Substitutions in a helical minibinder against RNA polymerase subunit sigma-24

The site on RNA polymerase subunit sigma-24 from Gammaproteobacteria posed a problem of mixed chemistry. Its mostly helical surface set leucine, isoleucine and aromatic side chains among lysines, arginines and amides, so a binder had to cover nonpolar groups while accommodating charged and polar neighbours. All structures and effects described here were computed, with outcomes judged at the binding interface, and none was measured.

Target sequence, possibly one domain of the protein: MIDFKAGDLMAFNLLYARHKGPSYRYMLKQCSDQSMADDLMQELWGKLINAKESYEPTAKFTTWLYTIAHHVLVDHHRRFARQQLPLESDTDVESLTIVDIHSPEQQTVANQQKKTINYCLKRLPAIQLETFLLKQETDLNLEQIAEIVDCSLEAAKSRLRYAYQSLRKCLSLNIVTGEQ

Starting binder, 66 residues: SESFSELLKRMIKLMDSGDPEEAEEEIPELIKEFKDFAKSTDDDDVRDQISYLILLALQFREELSS

Backbone model:
Amino acid sequence: MIDFKAGDLMAFNLLYARHKGPSYRYMLKQCSDQSMADDLMQELWGKLINAKESYEPTAKFTTWLYTIAHHVLVDHHRRFARQQLPLESDTDVESLTIVDIHSPEQQTVANQQKKTINYCLKRLPAIQLETFLLKQETDLNLEQIAEIVDCSLEAAKSRLRYAYQSLRKCLSLNIVTGEQ
Amino acid sequence: SESFSELLKRMIKLMDSGDPEEAEEEIPELIKEFKDFAKSTDDDDVRDQISYLILLALQFREELSS
């Protein structure tokens, strides 16, 4: 159990240092740019600071952290949908081939494939992407993940299966396997 | 020696074939090689991507066996 309560700033600083990197990458993969990811991170950790007095020690810190992160993301997706394309409902953008690469041979190929994997991740519907990232980024079981994203265990299993299938299809279409 | 690009291409080709016997033989080796590559890099984005690819391979293998 992580002892966060009673204004223990040293314990909070250790939790922040441990989780800031993973939580930043989690936000970055779910928004359109780095500036938005920075804003979401500020909102997440600001909410954690304001809520530390209400943290119940019966819950795992990781579950609590990502529950708050989920609400931050839901609010973000709603605000963004009103202004532009909805991230949560974006299921079928025409497939764009990853653009040309032209630089030193080995680094160019590796960079192209990193861009392709990230492109495919960001094409996932928001609810599938979040469930997938929780599975990868945490040691939480699927029941805990379902609790975080407020869905049934069966829905969480389905979101993962569809995420895997969609990623496989996207990678198959966009990674050049070439012969020779 | 095999690069991340070569491992990824092998995985994609395997998944495109959809061959259950090939998947049973190749996926454990691909996962081992992905894990070895993850230990040799200090790029966190690459480690994250390797984790995603391992999860994809395991799910693909499970789908073919069911």
């Amino acid at each position: 159990m992580i002892d966060f309560k009673a204004g223990d700033l040293m314990a909070f600083n250790l939790l922040y240092a441990r989780h800031k990197g993973p939580s930043y990458r989690y936000m970055l993969k779910q928004c359109s740019d780095q500036s938005m990811a920075d804003d979401l991170m500020q909102e997440l950790w600001g909410k954690l600071i304001n809520a530390k007095e209400s943290y119940e020690p019966t819950a795992k810190f990781t579950t609590w952290l990502y529950t708050i992160a989920h609400h931050v993301l839901v609010d973000h997706h709603r605000r963004f949908a009103r202004q532009q394309l909805p991230l949560e409902s974006d299921t079928d953008v025409e497939s764009l081939t990853i653009v040309d690469i032209h630089s030193p041979e080995q680094q160019t190929v590796a960079n192209q494939q990193k861009k392709t994997i990230n492109y495919c991740l960001k094409r996932l519907p928001a609810i599938q992407l979040e469930t997938f990232l929780l599975k990868q980024e945490t040691d939480l079981n699927l029941e805990q993940i379902a609790e975080i994203v407020d869905c049934s265990l069966e829905a969480a299993k389905s979101r993962l299966r569809y995420a895997y299938q969609s990623l496989r299809k996207c990678l198959s279409l966009n990674i050049v396997t070439g012969e020779q | 020696s095999e690069s991340f690009s070569e491992l990824l291409k092998r995985m994609i080709k395997l998944m495109d074939s959809g061959d259950p016997e090939e998947a049973e033989e190749e996926i454990p080796e691909l996962i081992k090689e992905f894990k070895d590559f993850a230990k040799s890099t200090d790029d966190d984005d690459v480690r994250d991507q390797i984790s995603y690819l391992i999860l994809l391979a395991l799910q693909f293998r499970e789908e073919l066996s069911s």

The binder met the target mainly through helices 1 and 3. Each candidate was built on, and compared with, the best design so far, called the baseline. All substitutions were in the binder.

Candidate 1. With p.Asp16Asn + p.Gln49Tyr, predicted affinity increased greatly. In helix 1, Asn16 kept the hydrogen bond that aspartate had made to target Ser172. In helix 3, Gln49 had lain against target Lys114 and Ile117, hydrogen bonding to the Lys114 backbone and to Asn118. Tyr49 gave up those bonds, stayed against Lys114 and Ile117, and reached Leu121. An aromatic ring plausibly covered this nonpolar patch better, although neither substitution was tested alone. Both were carried forward as the new baseline.

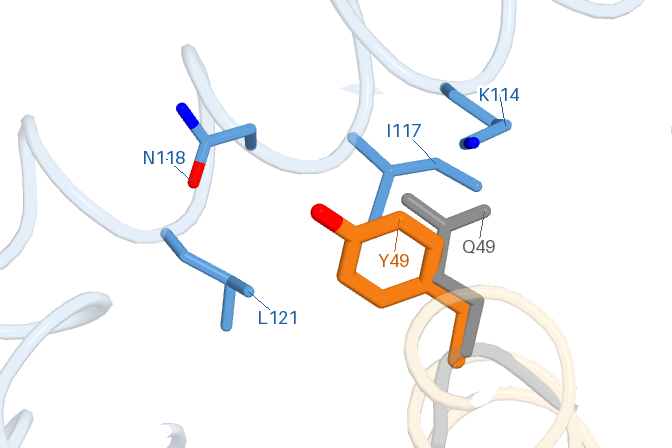
Close-up of p.Gln49Tyr with target Lys114, Ile117, Asn118 and Leu121, showing the old side chain in gray, the new one in orange and target residues in blue. In every panel, a dashed line is a polar contact in that particular model; the text goes by what most predictions agree on, which may be fewer bonds.

Candidate 2. The pair p.Leu8Tyr + p.Leu55Lys was strongly disfavored by the calculation. Leu8 in helix 1 had touched target Gln113, Ile117 and Ile175, whereas Tyr8 retained only Gln113. In helix 3, Lys55 lost the leucine's contact with target Tyr164, but hydrogen bonded to the Gln136 backbone and formed a salt bridge with Asp139. The binder shifted, and its Ser5 lost a hydrogen bond to target Gln113. The new polar contacts apparently could not make up for the disturbed fit, and the baseline stood.

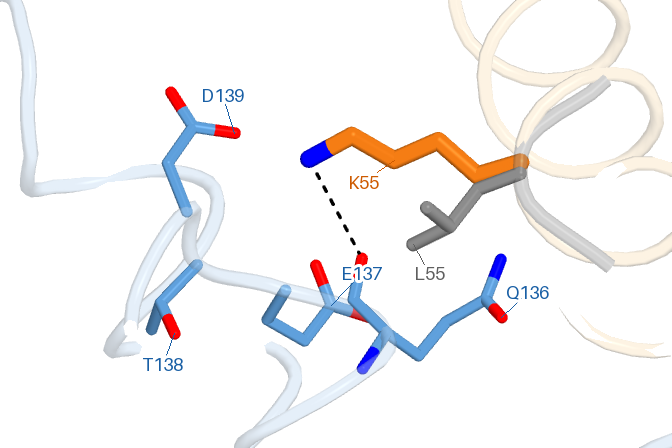
The p.Leu55Lys substitution with target Gln136, Glu137, Thr138 and Asp139, the old binder laid onto the new pose.

Candidate 3. On its own, p.Leu8Tyr made predicted binding much weaker. The ring touched target Gln113, Ile117 and Leu171 but lost Ile175. Along helix 1, binder Ser5 again lost its bond to target Gln113, and binder Ile12 parted from target Thr177. Tyrosine was probably too bulky to let the helix sit as before. It could have accounted for the previous result, leaving the effect of Lys55 unknown.

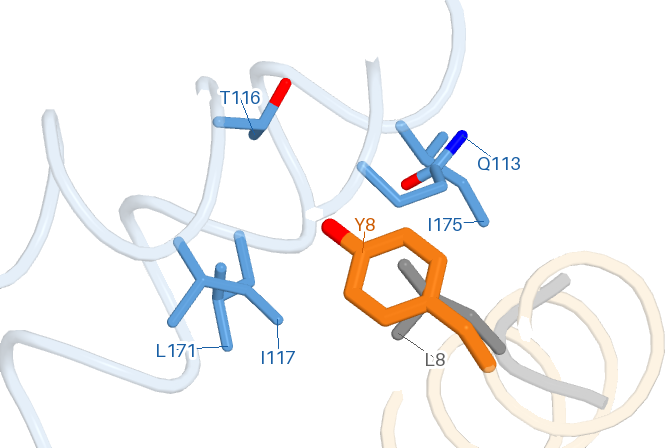
The p.Leu8Tyr substitution with target Gln113, Thr116, Ile117, Leu171 and Ile175.

Candidate 4. Predicted affinity decreased with p.Asp45Asn. Asp45 in helix 3 had only grazed target Arg25 and Lys114, and asparagine grazed Arg25 alone. The salt bridge from binder loop residue Asp43 to target Lys114 disappeared, while binder Ser51 and Leu55 gained contacts with target Gln136 and Phe132, respectively. Negative charge near these basic residues may have helped even without close contact, so aspartate was kept.

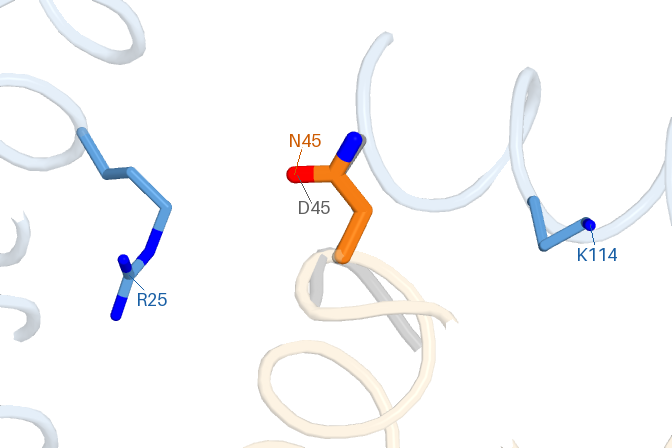
The p.Asp45Asn substitution with target Arg25 and Lys114.

Candidate 5. Combining p.Tyr52Asn + p.Gln59Arg, both in helix 3, was predicted to be severely damaging. Tyr52 had hydrogen bonded to target Lys29 and Glu137 and nestled among Leu121, Phe132, Leu133 and Gln136, while binder Gln59 had rested on target Tyr164. The variant could not be placed reliably, so its contacts were unknown. Loss of the large ring was a plausible cause, but the arginine may also have contributed.

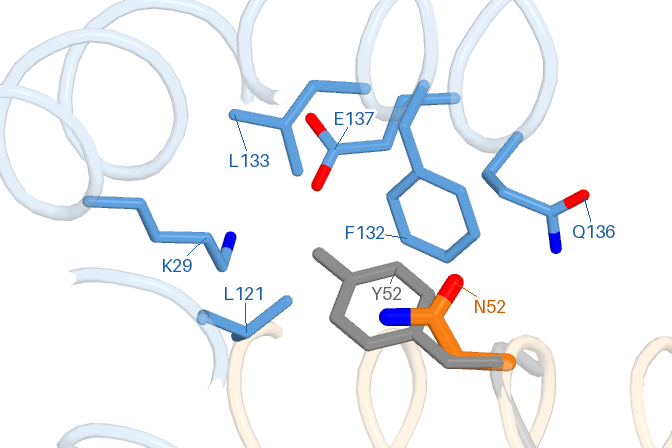
The p.Tyr52Asn substitution with target Lys29, Leu121, Phe132, Leu133, Gln136 and Glu137, the variant laid onto the earlier design's pose.

Candidate 6. For p.Leu8Phe + p.Ser51Asn, predicted binding was far weaker. Phe8 kept the leucine's target partners and added Leu171, and Asn51 in helix 3 preserved a backbone hydrogen bond with target Gln136. Further along helix 1, however, Ile12 left target Thr177 and Asn16 lost its bond to target Ser172. The resemblance to Tyr8 suggested that a ring here displaced the helix, though Asn51 could not be excluded as a cause.

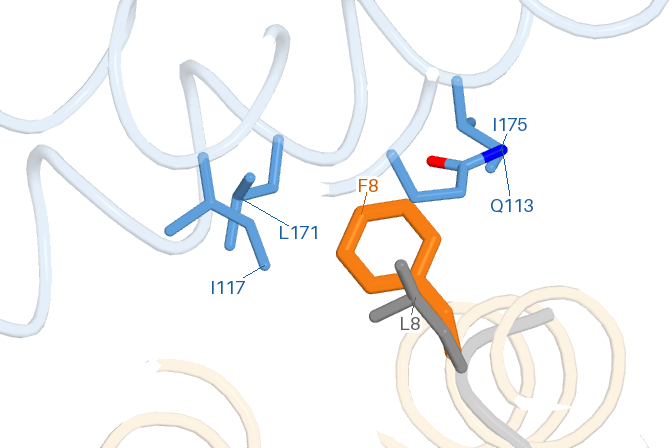
The p.Leu8Phe substitution with target Gln113, Ile117, Leu171 and Ile175.

Candidate 7. The calculation heavily disfavored p.Met15Gln + p.Leu56Tyr. Met15 in helix 1 had lain along target Arg168, and Leu56 in helix 3 against target Tyr164 and Leu167. No dependable binding arrangement emerged. Glutamine may have been too polar to cover the arginine's hydrocarbon stem, or tyrosine too large for the leucine's space; the two effects were not separated.

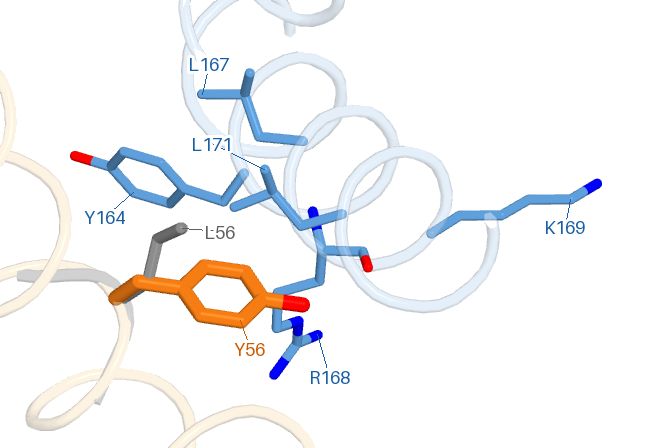
The p.Leu56Tyr substitution with target Tyr164, Leu167, Arg168, Lys169 and Leu171, the variant laid onto the earlier design's pose.

Candidate 8. The single substitution p.Phe60Tyr was predicted to be tolerated, with essentially no change. Phe60 in helix 3 had only brushed target Arg168, and tyrosine made fuller contact with it. That brought no evident benefit, perhaps because the position lay at the rim of the interface. The baseline kept phenylalanine.

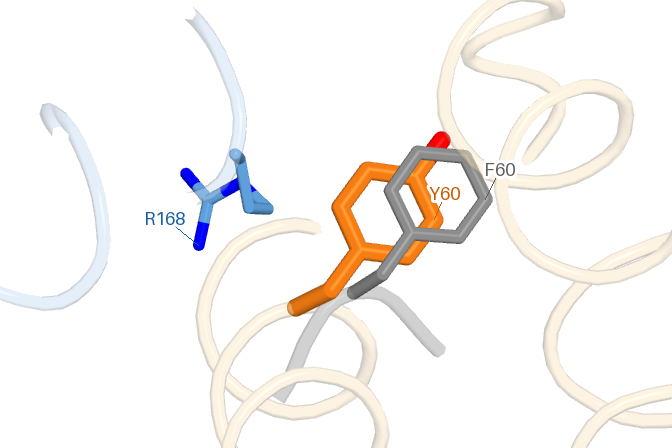
The p.Phe60Tyr substitution with target Arg168.

Candidate 9. Predicted affinity decreased sharply with p.Asp48Gly. Asp48 in helix 3 had formed salt bridges with target Arg25 and Lys29, despite the like charge of target Glu137 nearby. Glycine made no lasting contact. Binder Asp44 also lost its salt bridge to target Arg25, and binder Tyr52 its hydrogen bond to target Lys29. The carboxylate seemed to organize this polar cluster, although glycine could also have loosened the helix.

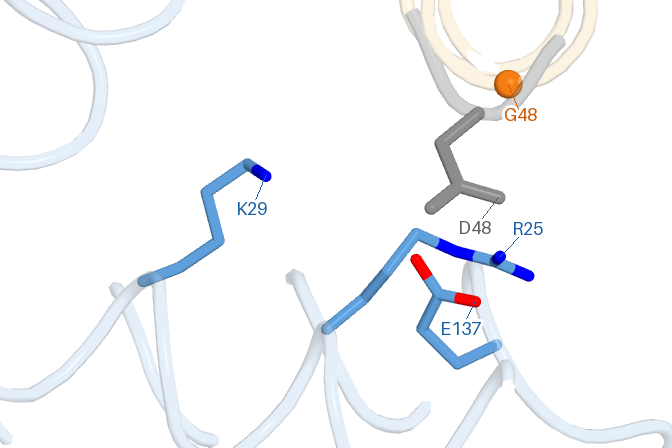
The p.Asp48Gly substitution with target Arg25, Lys29 and Glu137.

Candidate 10. At the same position, p.Asp48Phe was predicted to be highly damaging. The ring touched target Arg25, Lys29, Gln136 and Glu137, and binder Tyr49 gained a hydrogen bond to Lys29. Yet the aspartate's salt bridges were gone, along with the same Asp44 and Tyr52 interactions as before. Since both a tiny and a bulky neutral residue fared poorly, the missing charge was the likeliest explanation.

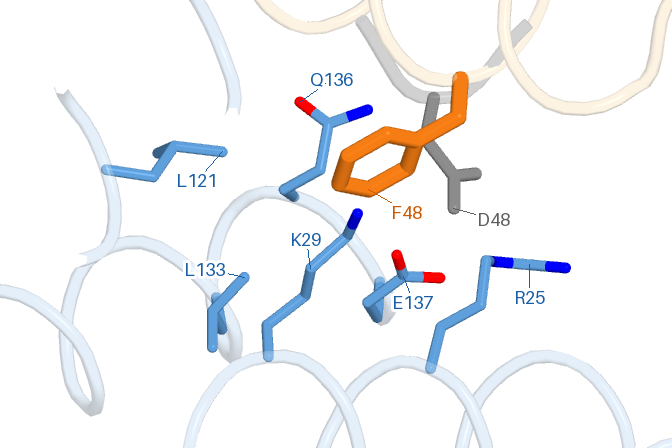
The p.Asp48Phe substitution with target Arg25, Lys29, Leu121, Leu133, Gln136 and Glu137.

Candidate 11. With p.Tyr52Phe, predicted binding was stronger. Removing the hydroxyl ended the hydrogen bonds to target Lys29 and Glu137. The ring kept Leu121 and Phe132 and now also met Ile117, Leu167 and Leu171, a wholly hydrophobic set of target neighbours. With no polar group to satisfy, it could apparently settle into this pocket. Binder Asp45 replaced Asp43 as the salt bridge partner of target Lys114, and binder Met15 reached target Tyr164. This candidate became the baseline.

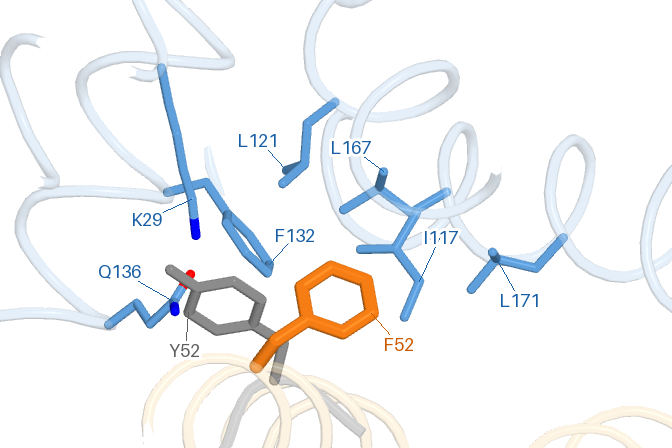
The p.Tyr52Phe substitution with target Lys29, Ile117, Leu121, Phe132, Gln136, Leu167 and Leu171.

Candidate 12. A large decrease in predicted affinity followed p.Ile12Ala + p.Phe52His. Ile12 in helix 1 had covered target Leu171, Ile175 and Thr177, and Phe52 had occupied the hydrophobic pocket. The variant's position on the target was uncertain. Alanine offered less nonpolar surface and histidine a smaller, more polar ring, so either could have been responsible.

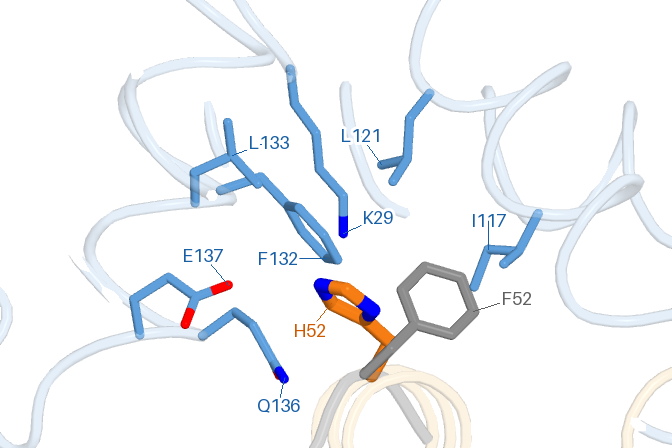
The p.Phe52His substitution with target Lys29, Ile117, Leu121, Phe132, Leu133, Gln136 and Glu137.

Candidate 13. The pair p.Asp45Gln + p.Asp48Leu left predicted binding much weaker. In the baseline, Asp45 paired with target Lys114, while Asp48 paired with target Arg25 and Lys29 and hydrogen bonded to Gln136. The model gave no trustworthy placement after both charges were removed. This agreed with the earlier single substitutions at these positions, without showing each one's share.

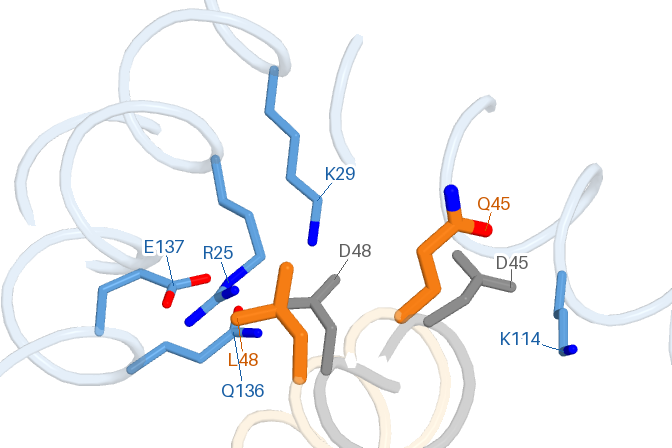
The p.Asp45Gln + p.Asp48Leu substitutions with target Arg25, Lys29, Lys114, Gln136 and Glu137, the variant laid onto the earlier design's pose.

Candidate 14. Together, p.Asp45Ser + p.Glu63Lys were strongly disfavored by the calculation. Glu63, late in helix 3, had hydrogen bonded to target Tyr164 and formed a salt bridge with Arg168. The new contacts could not be established. Lysine might have been repelled by that arginine, but serine also removed the charge facing target Lys114, so the cause remained ambiguous.

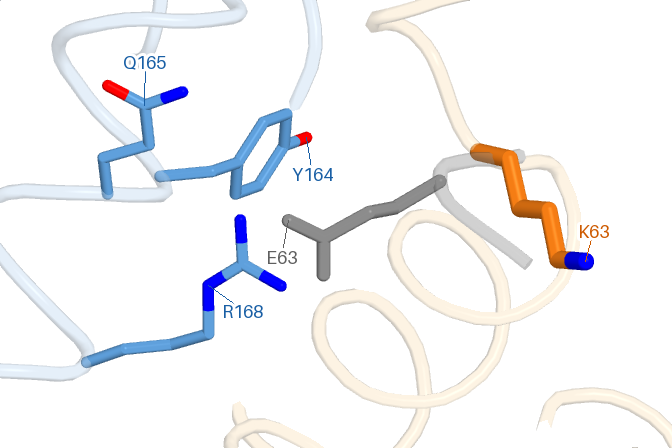
The p.Glu63Lys substitution with target Tyr164, Gln165 and Arg168.

Candidate 15. For p.Lys13Glu + p.Tyr49Leu, predicted affinity decreased greatly. Lys13 in helix 1 had made only glancing contact with target Thr177. Tyr49 now lay against target Lys114, Ile117 and Asn118, hydrogen bonding to the last. No reliable complex was obtained. Leucine lacked both the broad ring and a hydrogen bonding group, a plausible cause, although the charge reversal at position 13 was never tested separately.

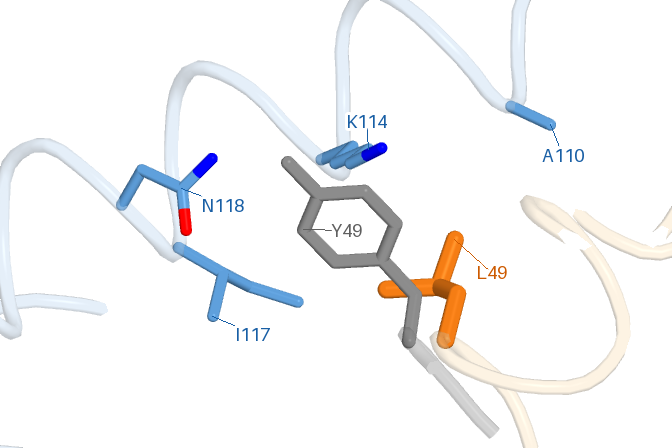
The p.Tyr49Leu substitution with target Ala110, Lys114, Ile117 and Asn118.

Candidate 16. Predicted binding was about the same with p.Phe60Val. Valine touched target Tyr164, as phenylalanine did in this baseline. Binder Ser51 lost a hydrogen bond to target Gln136 and binder Leu56 lost contact with target Leu167, without evident cost. Taken with the tyrosine result, this suggested a permissive position. The substitution was not carried forward.

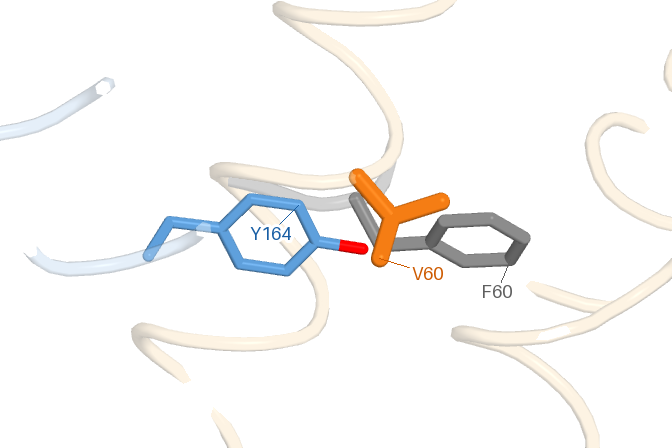
The p.Phe60Val substitution with target Tyr164.

Candidate 17. The substitution p.Phe52Asn was predicted to be severely damaging. It replaced the ring amid target Ile117, Leu121, Phe132, Leu167 and Leu171 with a small amide, and the binder could no longer be positioned with confidence. This isolated change supported the inference from candidates 5 and 12 that the pocket needed a large, mostly nonpolar side chain.

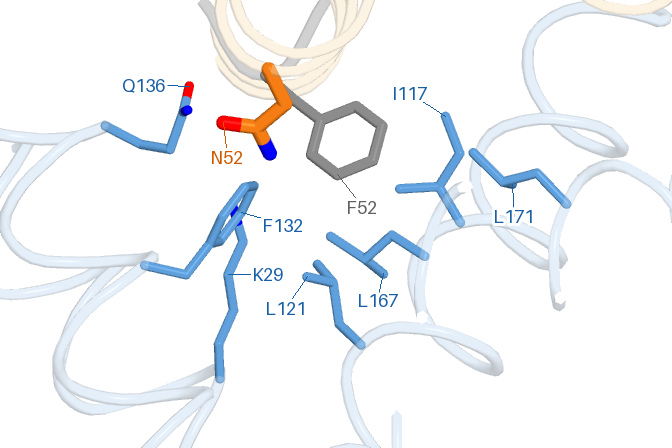
The p.Phe52Asn substitution with target Lys29, Ile117, Leu121, Phe132, Gln136, Leu167 and Leu171.

The best design overall was candidate 11, carrying p.Asp16Asn + p.Gln49Tyr + p.Tyr52Phe. Its interface was modelled with confidence, and its predicted binding was far stronger than that of the starting binder.

Final binder: SESFSELLKRMIKLMNSGDPEEAEEEIPELIKEFKDFAKSTDDDDVRDYISFLILLALQFREELSS

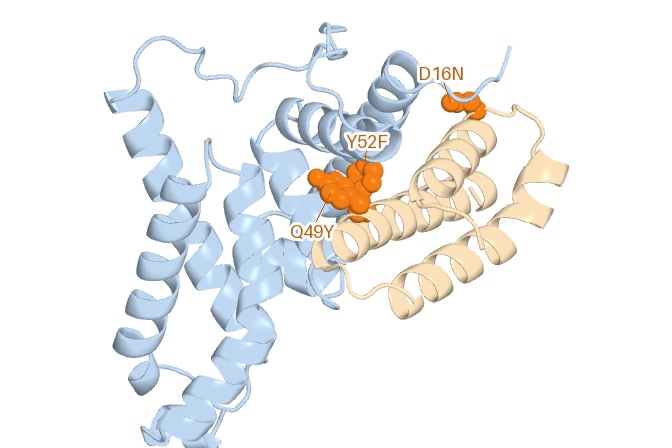
The whole final complex, with the target in pale blue, the binder in pale orange and side chains that differ from the start as orange spheres.

For this target, the predictions favored a hydrophobic centre flanked by acidic binder residues. Phenylalanine suited binder position 52, among target Ile117, Leu121, Phe132, Leu167 and Leu171, and leucine suited position 8, beside target Ile117 and Ile175. Aspartate was favored at position 48, facing target Arg25 and Lys29, and at position 45, near target Lys114. Tyr49 and Asn16 were favored as a pair. Support for keeping binder Ile12, Met15, Leu56 and Glu63 came only from their contacts and from combined substitutions, while position 60 accepted phenylalanine, tyrosine or valine. The calculations argued against aromatic bulk at position 8, small polar side chains at position 52 and loss of negative charge at positions 45 and 48, even when the replacement made new contacts.